Engineer: The target is the cAMP-binding domain of CRP or of a regulatory subunit of cAMP-dependent protein kinases, from Prevotellaceae.

Target sequence: MATLQIYDKLLQFPLFQGMSRDDLEIIAGHTRFGFMKVASGRPVVKSGEACTQLYFLINGSVRVITYSDDYGYSVEEQISAPYILQVEGVFGYHQRYTHDFIASSDVNFITIDKEELVRLSEDFLVFRLNLMNNFATQTQKQLRLSWLHQPQSLRERVERFLTQHCVYPAGHKQFNILMTRLADEMNDSRLNVSRVLNQMQKDGVVTLYRGRIEIPQLERLLSVRP

Starting nanobody, numbered sequentially along the chain: QVQLQESGGGLVQAGGSLRLSCAASGSLSGFYIIDWDRQAPGKQRELVATILGEDFADYADSVKGRFTISRDNAKNTVYLQMNSLKPEDTAVYYCNAKRYPTIYTKEDYWGQGTQVTVSS

Predicted structure:
């Protein structure tokens, strides 16, 4: 039998890892999947909307936009398939999107309603463990942050600020932030912060524009990268 | 229990079109996997097209862009529109409907098949 491309695409997602093609057929035959196409430039979901389903990005790319609480700066991230939009948003006390998600190319999603997601977790131990491991891993990362060594230099403070404000730890990022605001966040002078940023640009890890910092590959800033 | 009957096969010249129908004897409600397979003489049966849920279609590479699967739940019928037919599309075409009422129970129904012959 020729293999369906959809099952291969599902196996690219951590939530379906370790499930057989037979399991995926059972799921497809038992679960109501939704399928959604969104044209480039169109919104997928907006911050504040209720999270009633998971969106599995199977083709294309999305732009993820996060604002600071006072709307004083924002971060934009380009994320390509495979990616699941805000998995944690379907559970917990606050079940709403905290980012804007916009198609940055033509995109295709598989969607699974929360009710179907709960049924999958009841029926398939592997899926349930994958879901638990997704949340456990994010929790462990957050708990570890409070034990990290304090940044010893302004450059370390800047690098930590940039990496900690990203939802996804890889790829292209855009920080829409004024130098004055960044200096306030760093508790240092504009001159000192500008010097650090200029050296980071010379090192090829950022590109600087008026009111904006572009990061071609966030991976290059992560201190734990080999 | 559901019985499936294909129709619409026949002889057609290369470049032509046919529309296959698969009529079900009962409701296709809850059948989230519906396939068209084909089997040429001496070959293994191969998946040609599938429809998941109401409207997600997926196709074998050999027919992508030429064939379109659809379903009409009101008529309990599934269709395969076959355009730009080639001699290598010659086969018996089978309709298949699957559901899993529980994760432990598979209901899998096949039609008898309809012959499609494409002459050069």
């Amino acid at each position: 039998m020729a293999t369906l491309q959809i099952y291969d695409k599902l196996l690219q997602f951590p939530l379906f890892q370790g499930m057989s093609r037979d399991d995926l057929e059972i799921i497809a035959g038992h679960t109501r999947f939704g399928f959604m196409k969104v044209a480039s430039g169109r919104p997928v979901v907006k911050s504040g909307e209720a999270c009633t389903q998971l969106y599995f990005l199977i083709n294309g790319s999305v732009r993820v936009i996060t604002y600071s609480d006072d709307y004083g700066y924002s971060v934009e991230e380009q994320i390509s398939a495979p990616y699941i939009l805000q998995v944690e948003g379907v559970f917990g006390y606050h079940q709403r999107y905290t980012h804007d998600f916009i198609a940055s190319s033509d995109v295709n999603f598989i969607t699974i309603d929360k009710e179907e997601l709960v049924r999958l977790s009841e029926d398939f131990l592997v899926f349930r463990l994958n879901l638990m491991n997704n949340f456990a891993t994010q929790t462990q990362k957050q708990l570890r942050l409070s034990w990290l060594h304090q940044p010893q230099s302004l450059r370390e403070r800047v690098e930590r600020f940039l990496t900690q404000h990203c939802v996804y730890p890889a790829g292209h990022k855009q920080f829409n932030i004024l130098m004055t605001r960044l200096a306030d966040e760093m508790n240092d002078s504009r001159l000192n912060v500008s010097r650090v940023l200029n050296q980071m640009q010379k090192d090829g890890v950022v590109t600087l524009y008026r009111g904006r910092i572009e990061i071609p590959q966030l991976e290059r800033l992560l201190s734990v990268r080999p | 229990q559901v019985q499936l009957q294909e129709s619409g096969g026949g002889l057609v010249q290369a470049g032509g079109s046919l529309r296959l129908s698969c009529a079900a004897s009962g409701s296709l409600s809850g059948f989230y996997i519906i396939d068209w397979d084909r089997q040429a003489p001496g070959k293994q049966r191969e998946l040609v097209a599938t429809i998941l849920g109401e409207d997600f279609a997926d196709y074998a590479d050999s027919v992508k862009g030429r064939f379109t699967i659809s379903r009409d739940n009101a008529k309990n019928t599934v269709y395969l529109q076959m355009n730009s037919l080639k001699p290598e599309d010659t086969a018996v075409y089978y309709c298949n409907a699957k559901r899993y009422p529980t994760i432990y129970t598979k209901e899998d129904y096949w039609g008898q098949g309809t012959q499609v012959t494409v002459s050069s």

Analyst: Every structure and binding outcome here comes from prediction rather than measurement.

Engineer: Is binding lost with I33H in the binder's CDR1?

Analyst: Yes, predicted binding falls sharply. I33 rests against the target's E25, A28 and G29, and with histidine no reliable pose emerges. Alanine and glycine leave a shallow helical surface that probably suits an aliphatic side chain better than a polar ring. I33 stays.

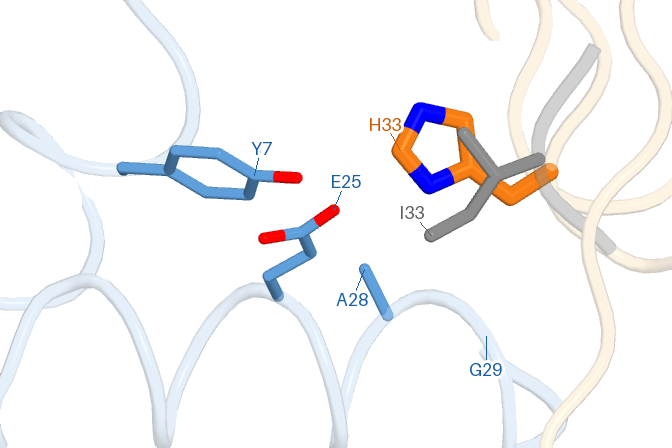
Binder swap I33H near target E25, A28 and G29, with the old side chain gray, the new one orange and target residues blue. Throughout, dashed lines are the polar contacts of just the one model drawn; some don't hold up in repeat predictions, and the text doesn't count them.

Engineer: How does a variant with G30V and Y32L, both in CDR1, compare with the parent sequence?

Analyst: It outperforms the parent in predicted affinity. L32 covers the same target stretch as the tyrosine did: G29, H30, T31 and R32. Binder G30 only grazed target G29, and V30 makes no lasting contact. The contacts don't explain the gain, and neither swap can be credited alone. Both enter the parent sequence.

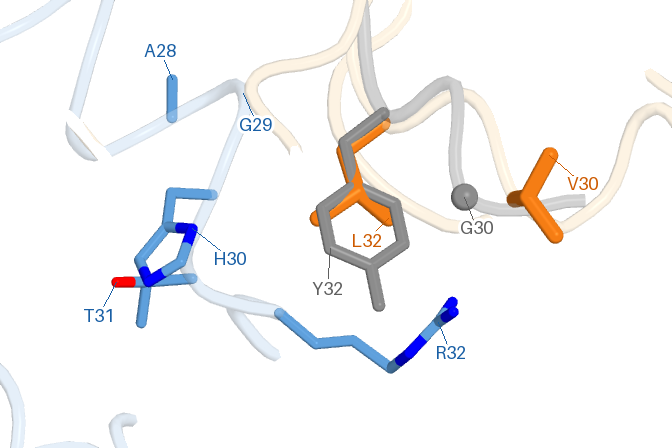
Binder swaps Y32L and G30V beside target G29, H30, T31 and R32.

Engineer: True or false: Y100R in CDR3 changes binding very little.

Analyst: False; modelled binding deteriorates badly. Y100 lies against the target's E25, I26, G29 and H30 and hydrogen-bonds to E25, while its backbone bonds to H30 and to the backbone of G29. The arginine variant has no dependable pose. Arginine could in principle pair with E25, so the loss suggests that the aromatic ring's fit matters more than charge. Y100 is kept.

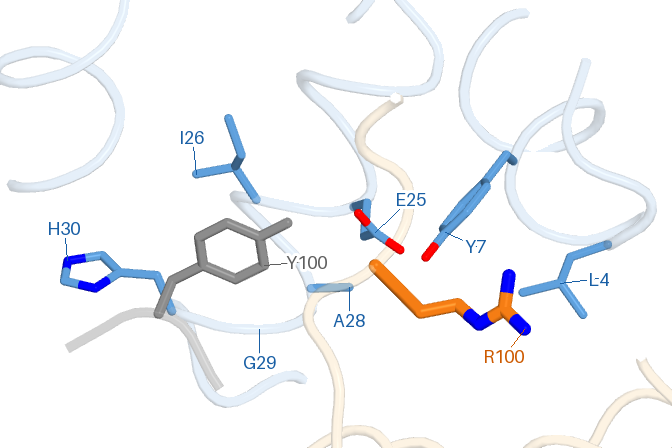
Binder swap Y100R, laid onto the earlier design's pose, near target E25, I26, G29 and H30.

Engineer: Does the next step, F31Y in CDR1 with F56L in CDR2, cost any binding?

Analyst: No, the prediction is a gain. Binder position 31 has no steady hold on the target with either ring. At binder position 56, phenylalanine meets the target's I6, F35 and I58, while leucine keeps I6 and F35 and trades I58 for I110. Leucine may fit this hydrophobic patch more comfortably, though F31Y could contribute indirectly. Both swaps carry forward.

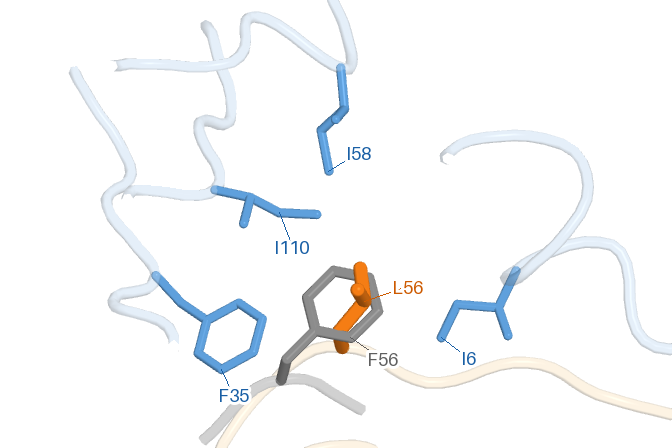
Binder swap F56L among target I6, F35, I58 and I110.

Engineer: Where does G53S in CDR2 stand against the parent sequence?

Analyst: Ahead of it in computed affinity. The glycine merely brushes target F35, whereas serine sits against target F33 and hydrogen-bonds to its backbone. Binder L56 now reaches F33 too, and binder L32 gains contact with target T31. A small hydroxyl side chain seems to secure the loop without crowding it. S53 joins the parent sequence.

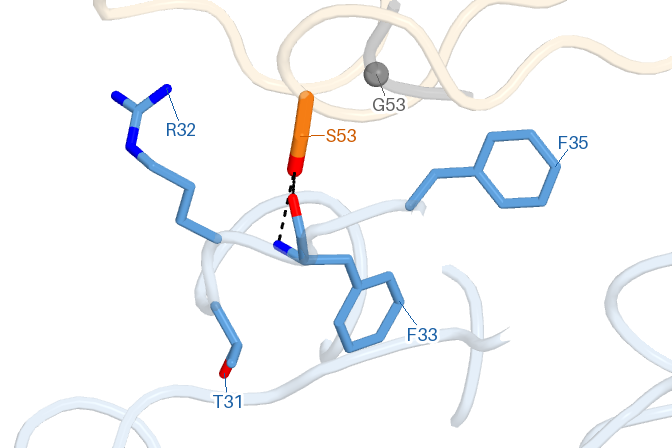
Binder swap G53S near target T31, R32, F33 and F35.

Engineer: True or false: putting the binder's tyrosine back with L32Y makes little difference.

Analyst: False; binding is predicted to weaken. L32 lies along target G29 through R32, but the restored tyrosine holds none of them steadily. Instead, binder V30 meets target R32, and binder Y31 meets target H30 and T31, suggesting that CDR1 shifts. Tyrosine did reach this stretch in the starting design, so its fit apparently depends on the surrounding sequence. L32 remains.

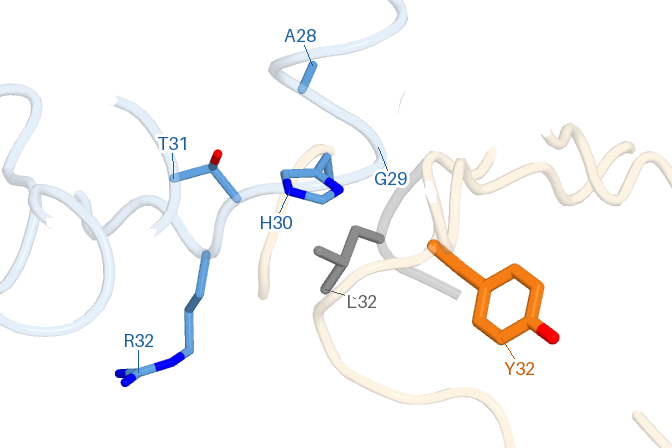
Binder swap L32Y beside target G29, H30, T31 and R32.

Engineer: Is binding lost when the binder takes I33L and L56R together?

Analyst: Yes, the expected loss is large, and no convincing pose remains. In the parent, I33 covers target E25, A28 and G29, and L56 nestles among target I6, F33, F35 and I110. Arginine would bring a charge into that oily patch, and leucine changes the branching at binder position 33. Either could be responsible, and neither is adopted.

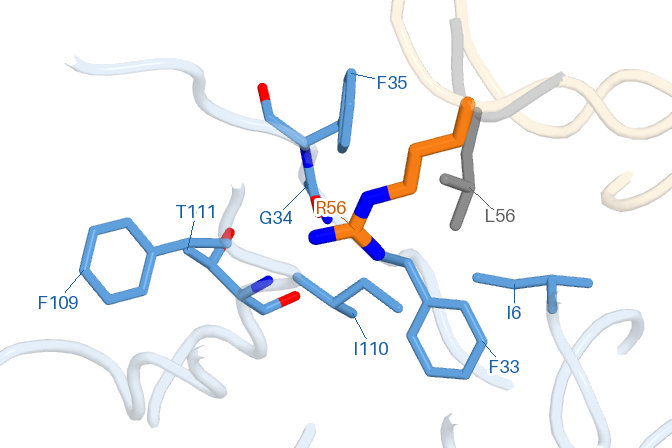
Binder swap L56R, laid onto the earlier design's pose, near target I6, F33, F35 and I110.

Engineer: How do E54R in CDR2 and Y100Q in CDR3 together compare with the parent sequence?

Analyst: They fall far short in the prediction, with no trustworthy pose. Binder E54 forms a salt bridge with target R32, so arginine there would replace attraction with likely repulsion. Glutamine can hydrogen-bond, but lacks the ring that Y100 lays over target E25, I26, G29 and H30. This step can't separate the two effects, and the parent is unchanged.

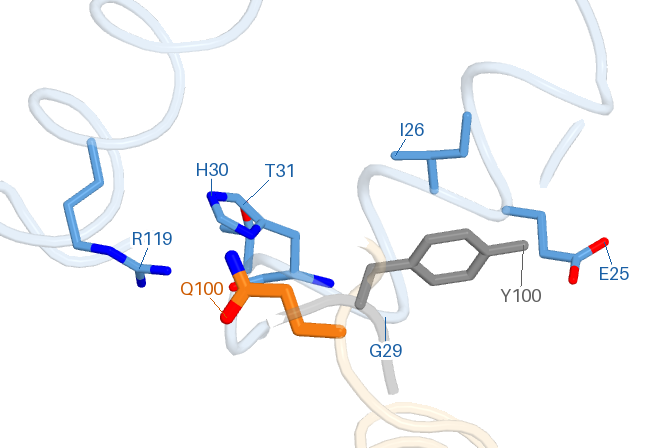
Binder swap Y100Q, laid onto the earlier design's pose, near target E25, I26, G29 and H30.

Engineer: True or false: Y59W in CDR2 leaves binding much as it is.

Analyst: True, as modelled. Y59 only skims target L4, and tryptophan finds no stable contact. The position seems too peripheral for a bigger ring to help, so the parent keeps Y59.

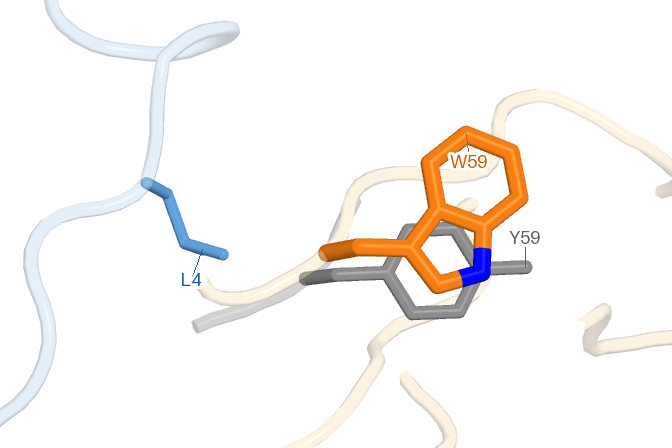
Binder swap Y59W near target L4.

Engineer: Does binding suffer with S53D in CDR2 plus I103T in CDR3?

Analyst: Yes, severely in the prediction, which settles on no clear pose. S53 hydrogen-bonds to the backbone of target F33, and I103 presses against target I26, D123 and F124. Aspartate would put a charge beside F33, while threonine offers I26 and F124 less nonpolar surface. Both are plausible causes, and both swaps are dropped.

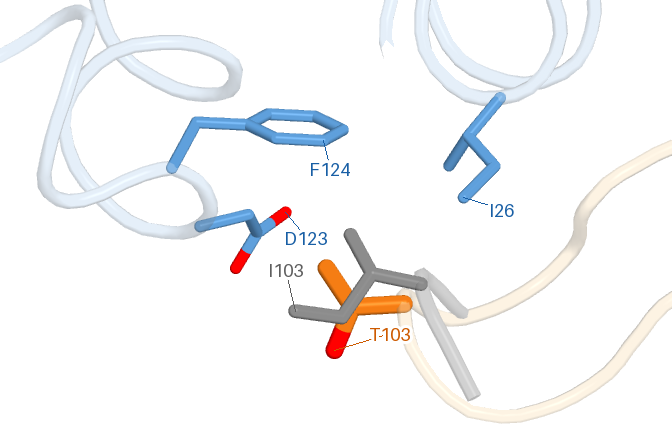
Binder swap I103T, laid onto the earlier design's pose, near target I26, D123 and F124.

Engineer: How does the binder with S53A alone measure up to the parent sequence?

Analyst: Its computed affinity is lower. Alanine can't make serine's hydrogen bond to the target F33 backbone, and only lightly touches target F33 and F35. Binder L56 also loses F33, and binder D58 no longer rests against target I6. Since serine beats both glycine and alanine, its hydroxyl is probably what counts. S53 stays.

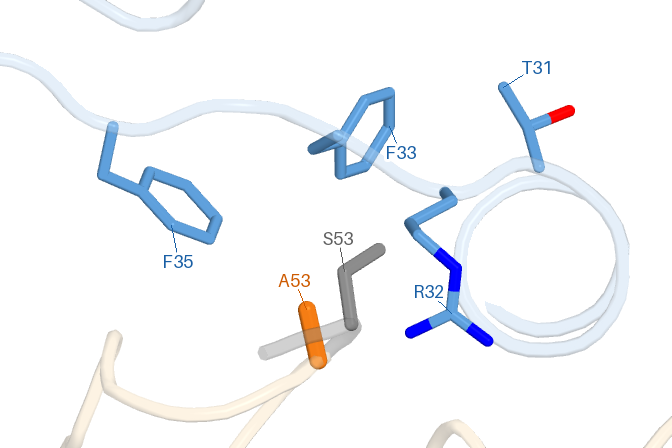
Binder swap S53A near target T31, R32, F33 and F35.

Engineer: True or false: L32I in the binder hardly changes binding.

Analyst: False; predicted binding drops steeply. Isoleucine keeps no steady contact with leucine's partners, target G29 through R32. Binder Y31 moves onto target H30, T31 and R32, and binder S53 stops packing against target F33. Isoleucine is the same size as leucine but branches nearer the backbone. Together with the tyrosine result, this suggests the site selects for shape as well as hydrophobicity. L32 is retained.

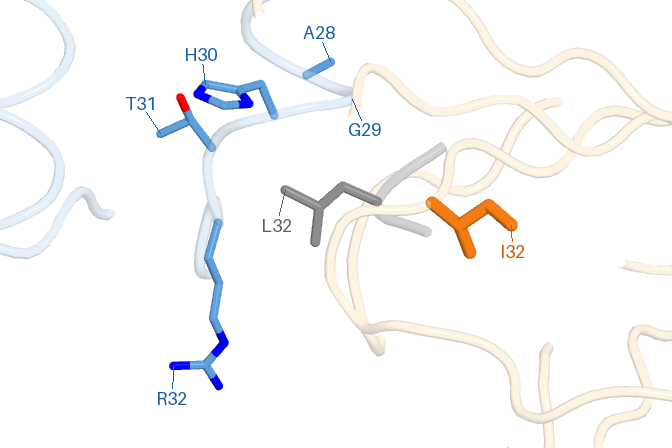
Binder swap L32I beside target G29, H30, T31 and R32.

Engineer: Is binding lost with D58M in CDR2?

Analyst: Yes, the modelled decline is large. Binder D58 sits against target L4, Q5 and I6 and hydrogen-bonds to the backbone of Q5 and I6. Methionine only grazes I6, and binder L56 loses target I6 and F33. Despite the hydrophobic neighbors, the exposed backbone here appears to need a good hydrogen-bond acceptor, which may also hold CDR2 in place. D58 stays.

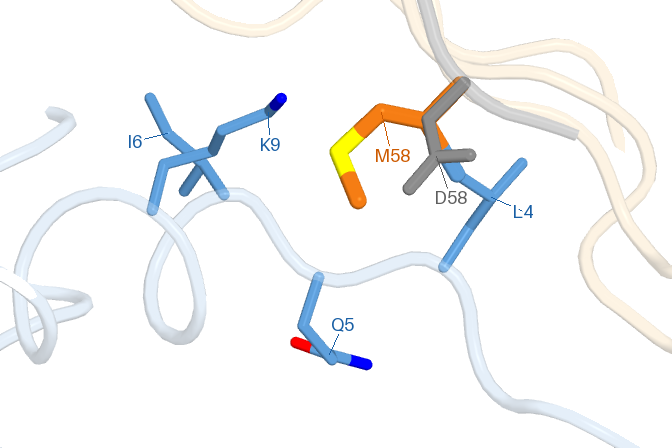
Binder swap D58M, with the old binder laid onto the new pose, near target L4, Q5 and I6.

Engineer: How does a step combining D55G and L56F in CDR2 compare with the parent sequence?

Analyst: It is predicted to bind far less well. D55 has only a glancing contact with target F35, and glycine has no steady one. Phenylalanine keeps target I6 and F35 but gives up leucine's contacts with F33 and I110. Binder E54 gains target F33 and G34, while binder S53 and D58 lose their packing on target F33 and I6, respectively. The bulkier ring or the more flexible glycine could be rearranging the loop. Neither swap is kept.

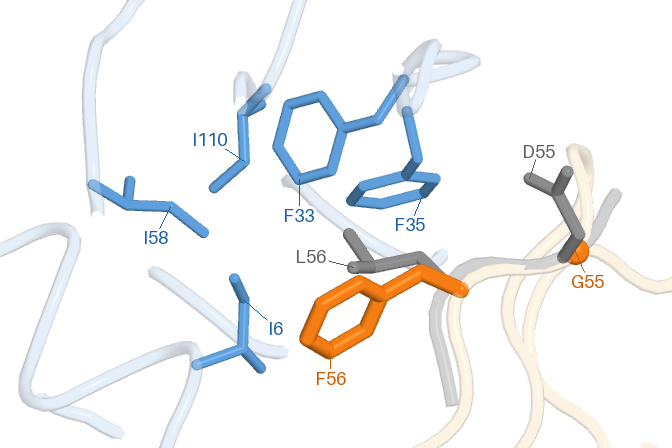
Binder swaps L56F and D55G near target I6, F33, F35, I58 and I110.

Engineer: Which design comes out best overall?

Analyst: The one carrying G30V, F31Y, Y32L, G53S and F56L. It is predicted to bind far better than the starting nanobody, with a confidently modelled interface.

Final sequence: QVQLQESGGGLVQAGGSLRLSCAASGSLSVYLIIDWDRQAPGKQRELVATILSEDLADYADSVKGRFTISRDNAKNTVYLQMNSLKPEDTAVYYCNAKRYPTIYTKEDYWGQGTQVTVSS

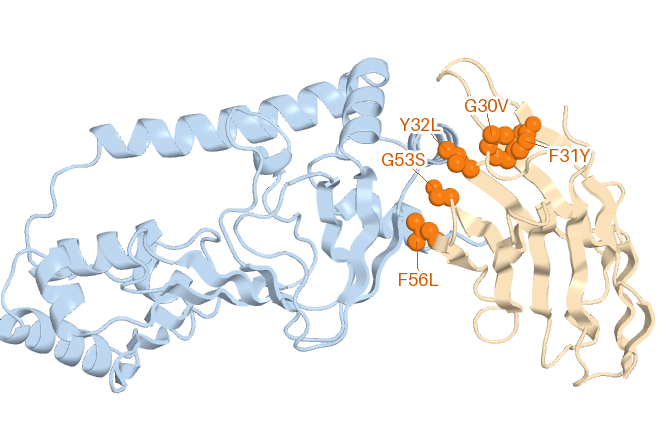
The whole final complex, with the target pale blue, the binder pale orange and side chains that differ from the start as orange spheres.

Engineer: What does this target want from a binder?

Analyst: The predictions favor closely fitting side chains along the target's E25 to R32 stretch: leucine at binder position 32, isoleucine at 33 and tyrosine at 100, which combines ring packing with a hydrogen bond to E25. They also favor hydrogen bonds to the target's backbone, from a small hydroxyl at binder position 53 to F33 and from aspartate at 58 to Q5 and I6.

Binder L56 fills the hydrophobic patch of target I6, F33, F35 and I110, binder I103 covers target I26 and F124, and binder E54 pairs with target R32, though these positions change only in paired swaps. Binder K106 forms a salt bridge with target E25, and framework L47 and CDR2 T50 meet target L4, but none of these is varied.

The predictions argue against a polar ring at binder position 33, arginine at 100, isoleucine or tyrosine at 32, and nonpolar replacements that remove the hydrogen bonds at 53 or 58. Extra bulk at the rim, as at binder position 59, brings no predicted benefit.